The target is the tail fiber assembly protein from Hyphomicrobiales.

Target sequence: MPLTVYNYHPSTLEYTGSSEADESPLEPGVYLIPAYATEIAPPEFIPGHIFKWAGSEWVAEAIPSQPSIHMPALSARQIRLGLVSNGFALAQVTAAIEAMPEGVEKETAQIEWEYATTFERMHPLIAMVGAALGLSDDQIDAMWAAASSL

Starting minibinder sequence: SEELLREVKELQGRRFRSAEEFKEALRKYFRYLGYSDEEMERRFEFYRKNEYYLRILIFVAILMFERKLRQ

In silico complex, binder last:
Amino acid sequence: MPLTVYNYHPSTLEYTGSSEADESPLEPGVYLIPAYATEIAPPEFIPGHIFKWAGSEWVAEAIPSQPSIHMPALSARQIRLGLVSNGFALAQVTAAIEAMPEGVEKETAQIEWEYATTFERMHPLIAMVGAALGLSDDQIDAMWAAASSL
Amino acid sequence: SEELLREVKELQGRRFRSAEEFKEALRKYFRYLGYSDEEMERRFEFYRKNEYYLRILIFVAILMFERKLRQ
């Protein structure tokens, strides 16, 4: 019966996956446990966490991968000035909205673009502007940060 | 990615049986566009009360797939 071992990184101690230990050719049923491995399985996966080997058990550690550079909301004025100052015509945005099929979604987009006073970075119209203008999320973030001082 | 563009265009006007069916359909296409499920969940939470804001993302996906095909 193969023996599963659970590996961890030599420096960070983070779980790196499982493997099967080699059976000793001289002693049937005796397995050769590699360095930086344990026979103890990590617990079930926990979203947003990693497991580290603490010497006798696995310890769940929250991933500190939410650096919260929160983008401030921008006014409708700041959005438009940001576009114009970067050389984009506002007509490019309205053309993308006009290309939508007739229906409530198109009318909702028109209303939000014309009448919303503020936009959060995650507003779906900001994604539409980026798609229409060929801008990556990184480019939008840079323009967003610059527009926040307008 | 021509097949994905055709599939996402078929979502226009489609009725979904639940909010979770709709969100899962969007996750599929945005994963292919490089968005994690976590990024999509932040968007879904932001507009959880207004299905039409979420439906605008169908048209965003269409635009993004069309651009990829033209490159």

All structures and binding outcomes described here are computed predictions, and none has been measured.

## Round 1: K49E

The binder mutation K49E is expected to hurt, so the starting sequence remains the working design. K49 lies in a loop and has no lasting contact with the target, yet with glutamate there the binder cannot be placed reliably. The contacts do not explain the cost of this charge reversal.

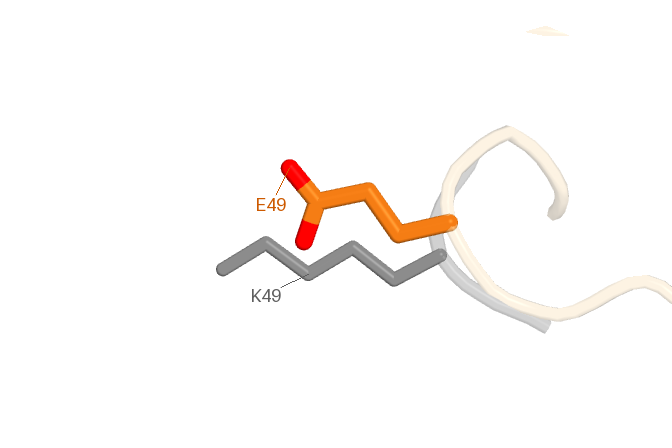
K49E overlaid on the earlier pose, with the old side chain gray and the new one orange; target residues, blue in other close-ups, are too distant to appear. Only one of the repeated predictions is pictured each time, with dashes for its possible hydrogen bonds; the text counts only contacts that most of the models share.

## Round 2: L57F

L57F is expected to make little difference and is not kept. The leucine, in binder helix 4, does not steadily engage the target, and the larger phenylalanine only grazes target A127. Binder F46 also gains a contact with target P124, without evident benefit.

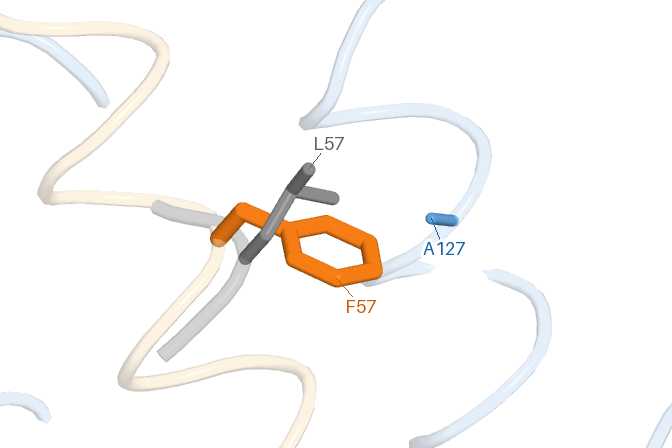
L57F beside target A127, with the old binder overlaid on the new pose.

## Round 3: R67L

With R67L, the design is expected to be a weaker binder, and arginine stays. Near the binder's C-terminus, R67 donates a hydrogen bond to the backbone of target A132 and rests against G134. Leucine cannot make that bond, which may be why the variant has no well-defined position on the target.

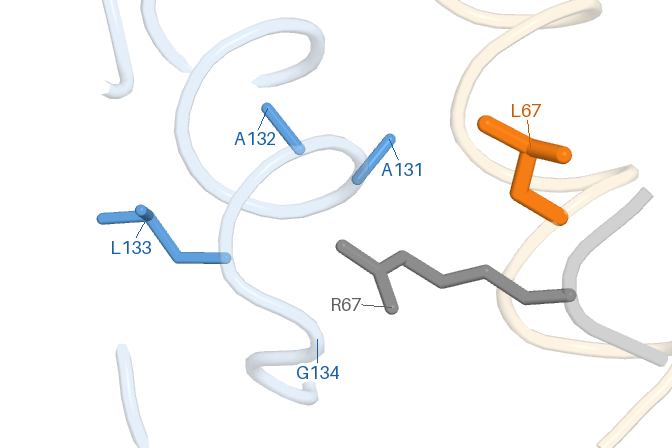
R67L overlaid on the earlier pose, near target A131, A132, L133 and G134.

## Round 4: V60M

V60M is expected to hurt and is set aside. V60, in binder helix 4, fits against the nonpolar side chains of target A127 and M128. The methionine variant yields no trustworthy complex. Since both residues are hydrophobic, the likely problem is shape: a long side chain may not fit where compact valine meets the target helix.

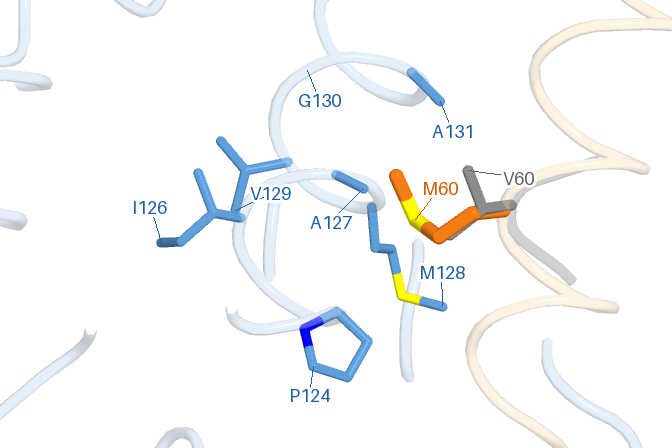
V60M overlaid on the earlier pose, facing target residues including P124, A127, M128 and A131.

## Round 5: K49E/F59Y

The pair K49E/F59Y is expected to give a much stronger binder, which becomes the working design. Binder position 49 still has no steady partner. In helix 4, F59 lies against target M100, P101 and E105; tyrosine keeps M100 and P101 and exchanges E105 for M128. Binder I56 also reaches target M128, while binder Y52 loses target E105.

Methionine and proline are good partners for an aromatic ring, so the new arrangement may fit better. Because K49E alone is expected to hurt, F59Y is the likelier source of the gain, though it is not tested alone and the two may act together.

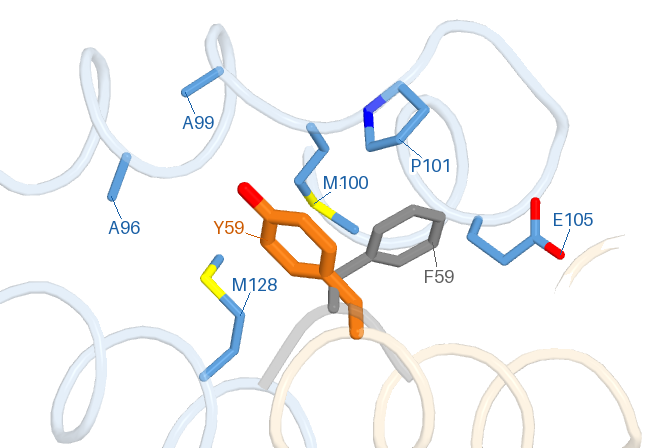
F59Y among target A96, A99, M100, P101, E105 and M128.

## Round 6: F46D

F46D is expected to weaken binding, and the working design is unchanged. From binder helix 3, F46 covers E120 and M122 in a target loop, whereas aspartate reaches only M122. Contacts of binder Y53 with target H123 and binder M64 with target A131 also disappear. A short carboxylate probably buries too little surface, and E120 may repel it.

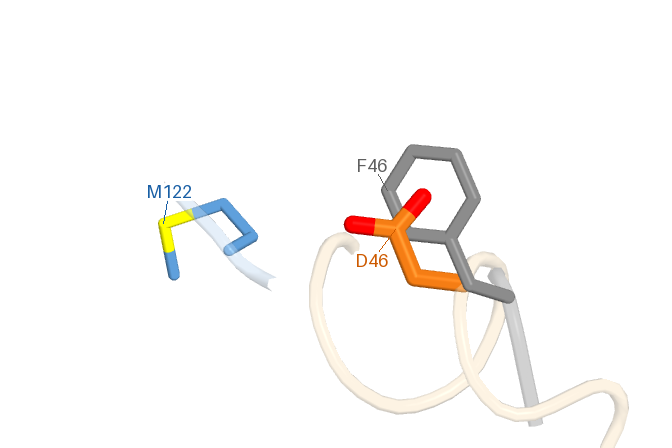
F46D beside target M122, with the old binder overlaid on the new pose.

## Round 7: Y52M

Y52M is expected to hurt greatly and is dropped. At this position early in binder helix 4, tyrosine and methionine both touch target V104 and T108. However, the binder shifts on the target, and its M64 loses target A131. The penalty may come from that displacement, since the local partners are the same.

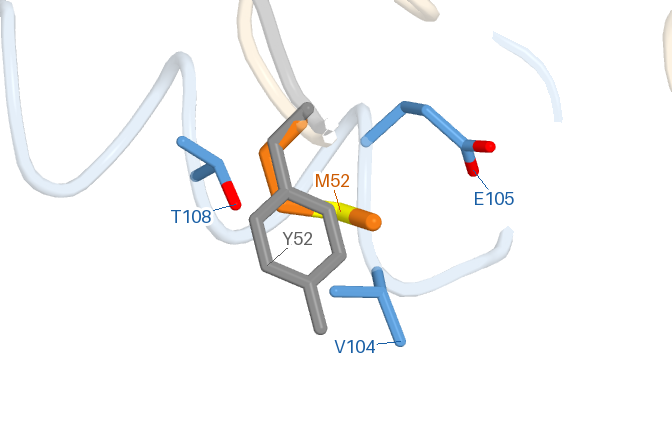
Y52M near target V104, E105 and T108, with the old binder overlaid on the new pose.

## Round 8: Y59D

Y59D leaves expected binding about the same, so tyrosine is retained. Aspartate keeps target M100 but gives up P101 and M128. Elsewhere, binder R27 meets target F45, and binder E38 and E41 meet target I63. These additions may offset the missing ring, so the result need not mean that position 59 is unimportant.

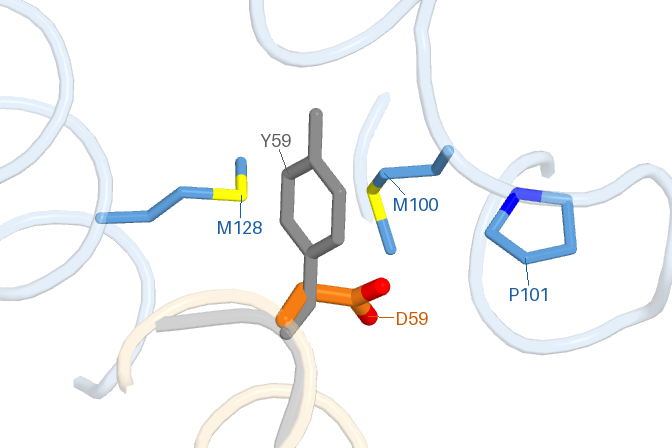
Y59D near target M100, P101 and M128, with the old binder overlaid on the new pose.

## Round 9: E45H/Y59M

Together, E45H/Y59M are expected to make a much weaker binder, and neither is carried forward. E45, in binder helix 3, has no persistent target contact, while Y59 sits against target M100, P101 and M128. No dependable bound arrangement emerges for the variant. Losing the ring is a possible cause, but aspartate is tolerated there, and the two mutations cannot be separated.

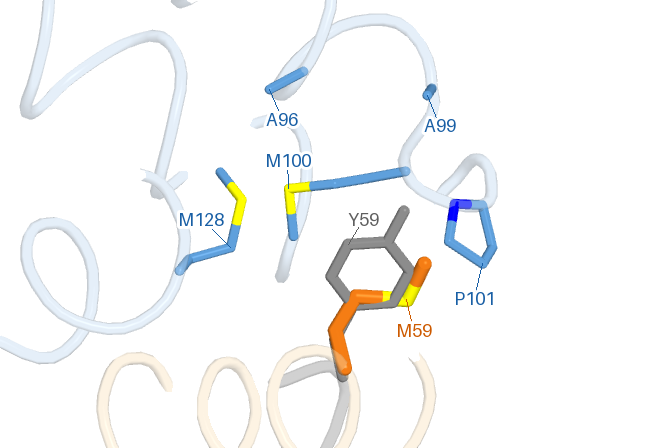
Y59M overlaid on the earlier pose, among target A96, A99, M100, P101 and M128.

## Round 10: R55P

R55P is expected to hurt severely, so the working design keeps R55. This arginine lies against target E105 and forms a salt bridge with it. Proline removes the positive charge and, lacking a backbone amide hydrogen, tends to disrupt helices. Either effect on binder helix 4 could explain why the variant's placement is uncertain.

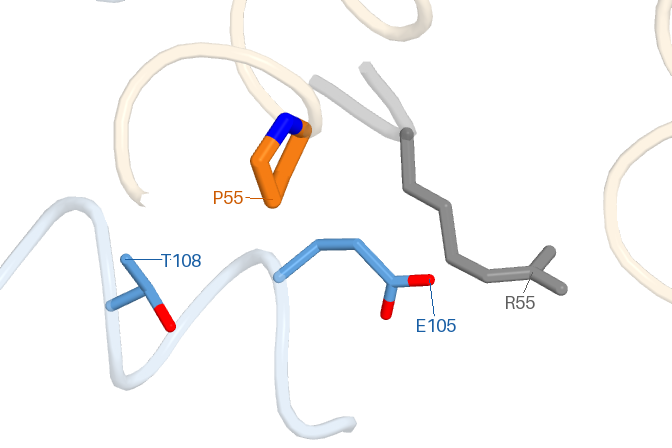
R55P overlaid on the earlier pose, near target E105 and T108.

## Round 11: R43I

The R43I variant is expected to be a far weaker binder and is discarded. R43, in binder helix 3, leans on target M122 and forms a salt bridge with D137, despite the nearby positive charge of target R121. With isoleucine, the complex is poorly defined. A short, branched hydrocarbon offers D137 no polar partner, which plausibly outweighs any relief from repulsion.

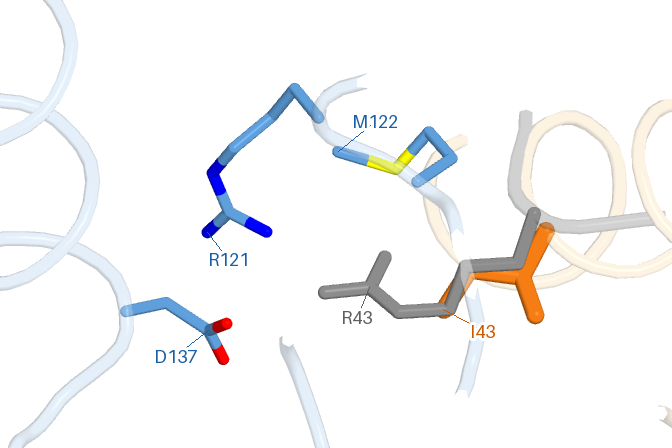
R43I overlaid on the earlier pose, near target R121, M122 and D137.

## Round 12: Y53W

Y53W is expected neither to help nor to hurt appreciably, and is not adopted. Y53, in binder helix 4, hydrogen-bonds to target E112 and lies against E112, H123 and P124. Tryptophan keeps those neighbors and extends to T108 and L125, but loses the hydrogen bond. Broader packing may roughly compensate for the lost polar interaction.

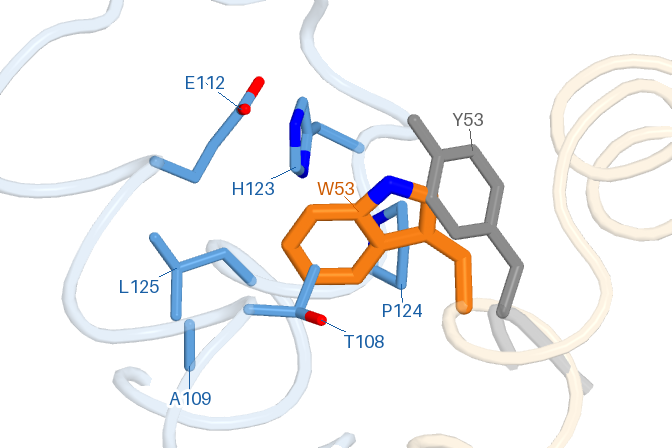
Y53W among target T108, E112, H123, P124 and L125, with the old binder overlaid on the new pose.

## Round 13: F46Y

F46Y is expected to help, and it joins K49E/F59Y in the working design. The ring still covers target E120 and M122 and now also touches H123. Elsewhere, binder Y59 gains a hydrogen bond to the backbone of target A96, while binder I56 loses target M128. Unlike aspartate, tyrosine preserves the aromatic surface and adds an uncharged polar tip, which may suit this partly polar loop.

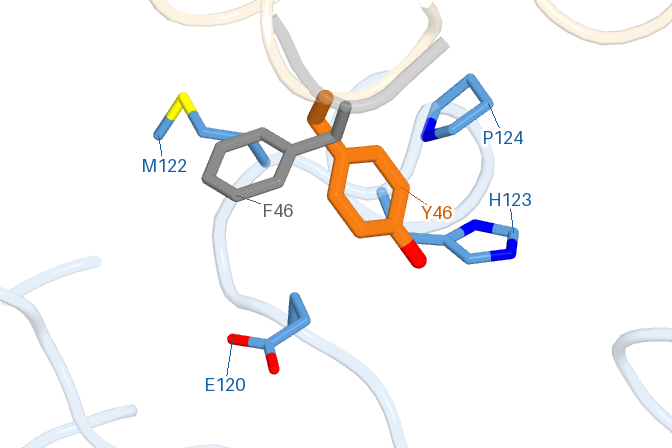
F46Y near target E120, M122, H123 and P124, with the old binder overlaid on the new pose.

## Round 14: R43Y

With R43Y, the design is expected to be a weaker binder, so R43 stays. Tyrosine contacts target M122 and A127 and hydrogen-bonds to D137 in place of the salt bridge. Binder R42 gains target M122, but binder Y53 loses both its packing and a hydrogen bond with target H123. A neutral hydroxyl may be a poorer partner for D137 than charged arginine.

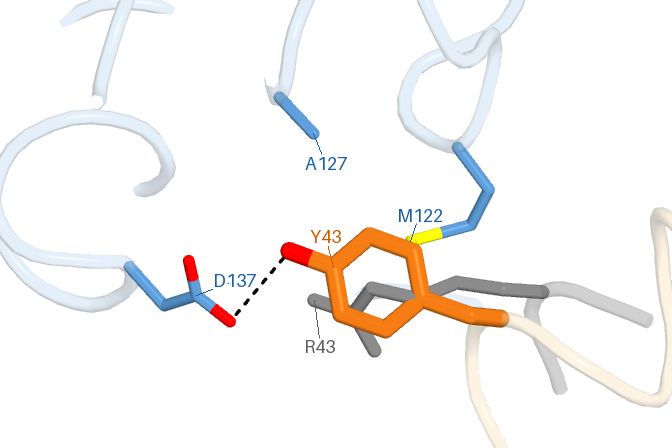
R43Y with target M122, A127 and D137.

## Round 15: L57F

L57F, now made on the K49E/F59Y/F46Y design, is expected to help and is carried forward. Leucine only brushes target A127, whereas phenylalanine settles against it. Binder Y47 loses a hydrogen bond to the backbone of target M122, and binder Y53 loses its bond to target H123.

The same mutation is neutral in round 2, where the ring hardly reaches A127. The intervening mutations may position it to cover this small nonpolar side chain more fully.

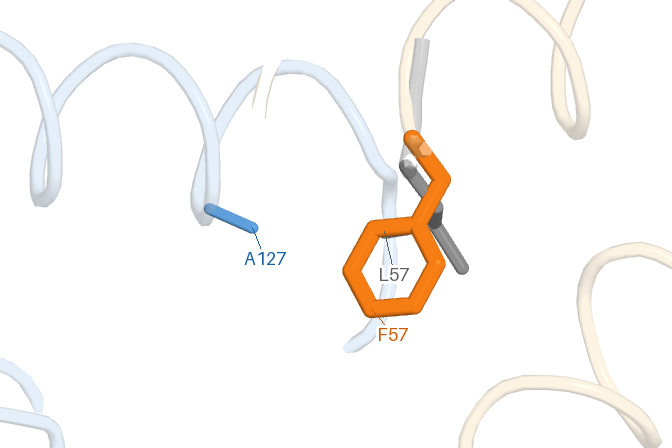
L57F with target A127.

## Round 16: R43Y

Repeated with F57 in place, R43Y is expected to hurt and is again left out. Tyrosine keeps the contact with target M122 and trades the D137 salt bridge for a hydrogen bond. This time no contacts are lost elsewhere, which strengthens the inference that the charge at binder position 43 matters.

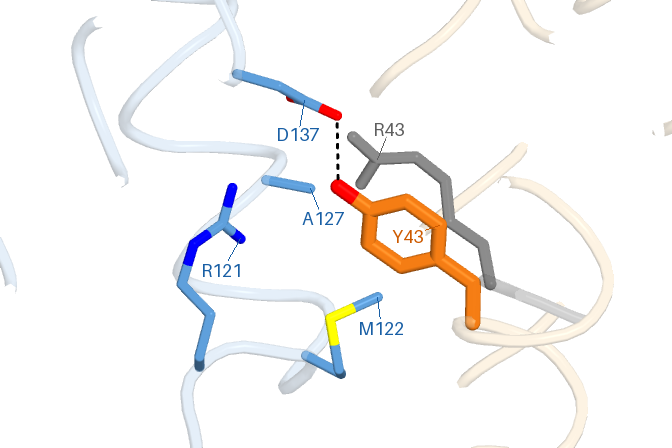
R43Y with target R121, M122, A127 and D137.

## Round 17: Y52T

Y52T is expected to give a stronger binder and enters the working design. Threonine keeps target T108 and touches E105 instead of V104. Binder I56 also meets E105, and binder Y53 regains its hydrogen bond to target H123. Binder Y59 and R67 lose their bonds to the target backbone at A96 and A132, respectively.

A small polar residue may let this end of helix 4 sit more comfortably against the target than tyrosine or methionine does, although methionine is tested only in an earlier design.

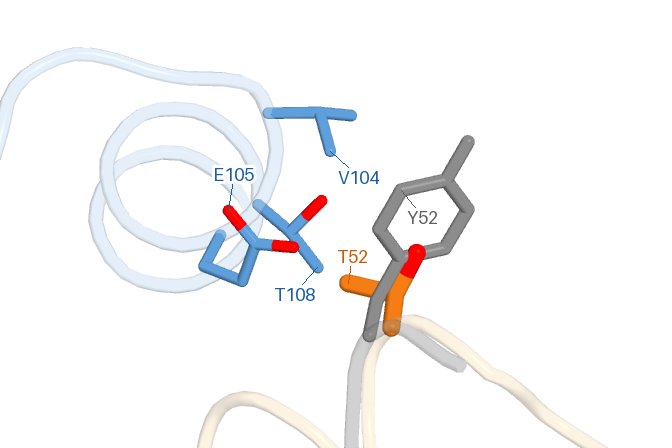
Y52T with target V104, E105 and T108.

## What the target favors

The best design overall carries F46Y/K49E/Y52T/L57F/F59Y. It is expected to be a much stronger binder than the starting design, and its interface is predicted with confidence.

Final sequence: SEELLREVKELQGRRFRSAEEFKEALRKYFRYLGYSDEEMERRFEYYRENETYLRIFIYVAILMFERKLRQ

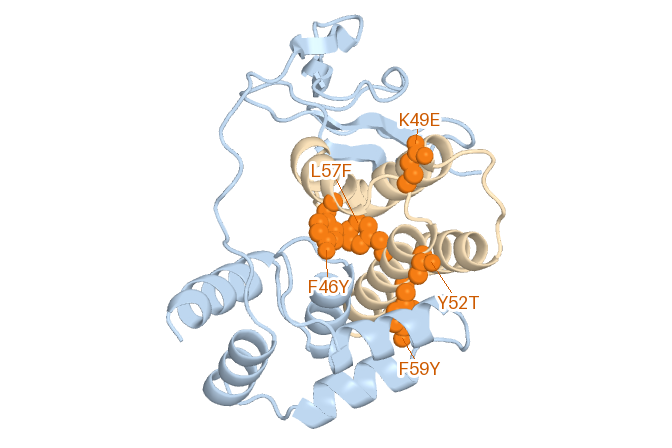
The final complex, with the target pale blue, the binder pale orange and the side chains changed from the start as orange spheres.

The predictions favor a binder whose helix 4 presents a largely nonpolar face to the target surface from P124 to A132. Compact valine is preferred to methionine at binder position 60, and phenylalanine at 57 is favored when it can rest on target A127. Tyrosine at 59, introduced together with E49, suits the target's M100, P101 and M128 patch, although aspartate fares similarly with other contacts.

Earlier in that helix, the predictions favor small, polar threonine at 52, either tyrosine or tryptophan at 53, and arginine at 55 beside target E105. On binder helix 3, they favor tyrosine at 46 across the target loop from E120 to H123, and arginine at 43 paired with target D137.

The changes they disfavor are isoleucine or tyrosine in place of the charge at 43, aspartate at 46, methionine at 52 or 60, proline at 55 and leucine at 67. These preferences can depend on the surrounding sequence, as K49E and L57F illustrate, so a mutation can be worth testing again once the binder has changed.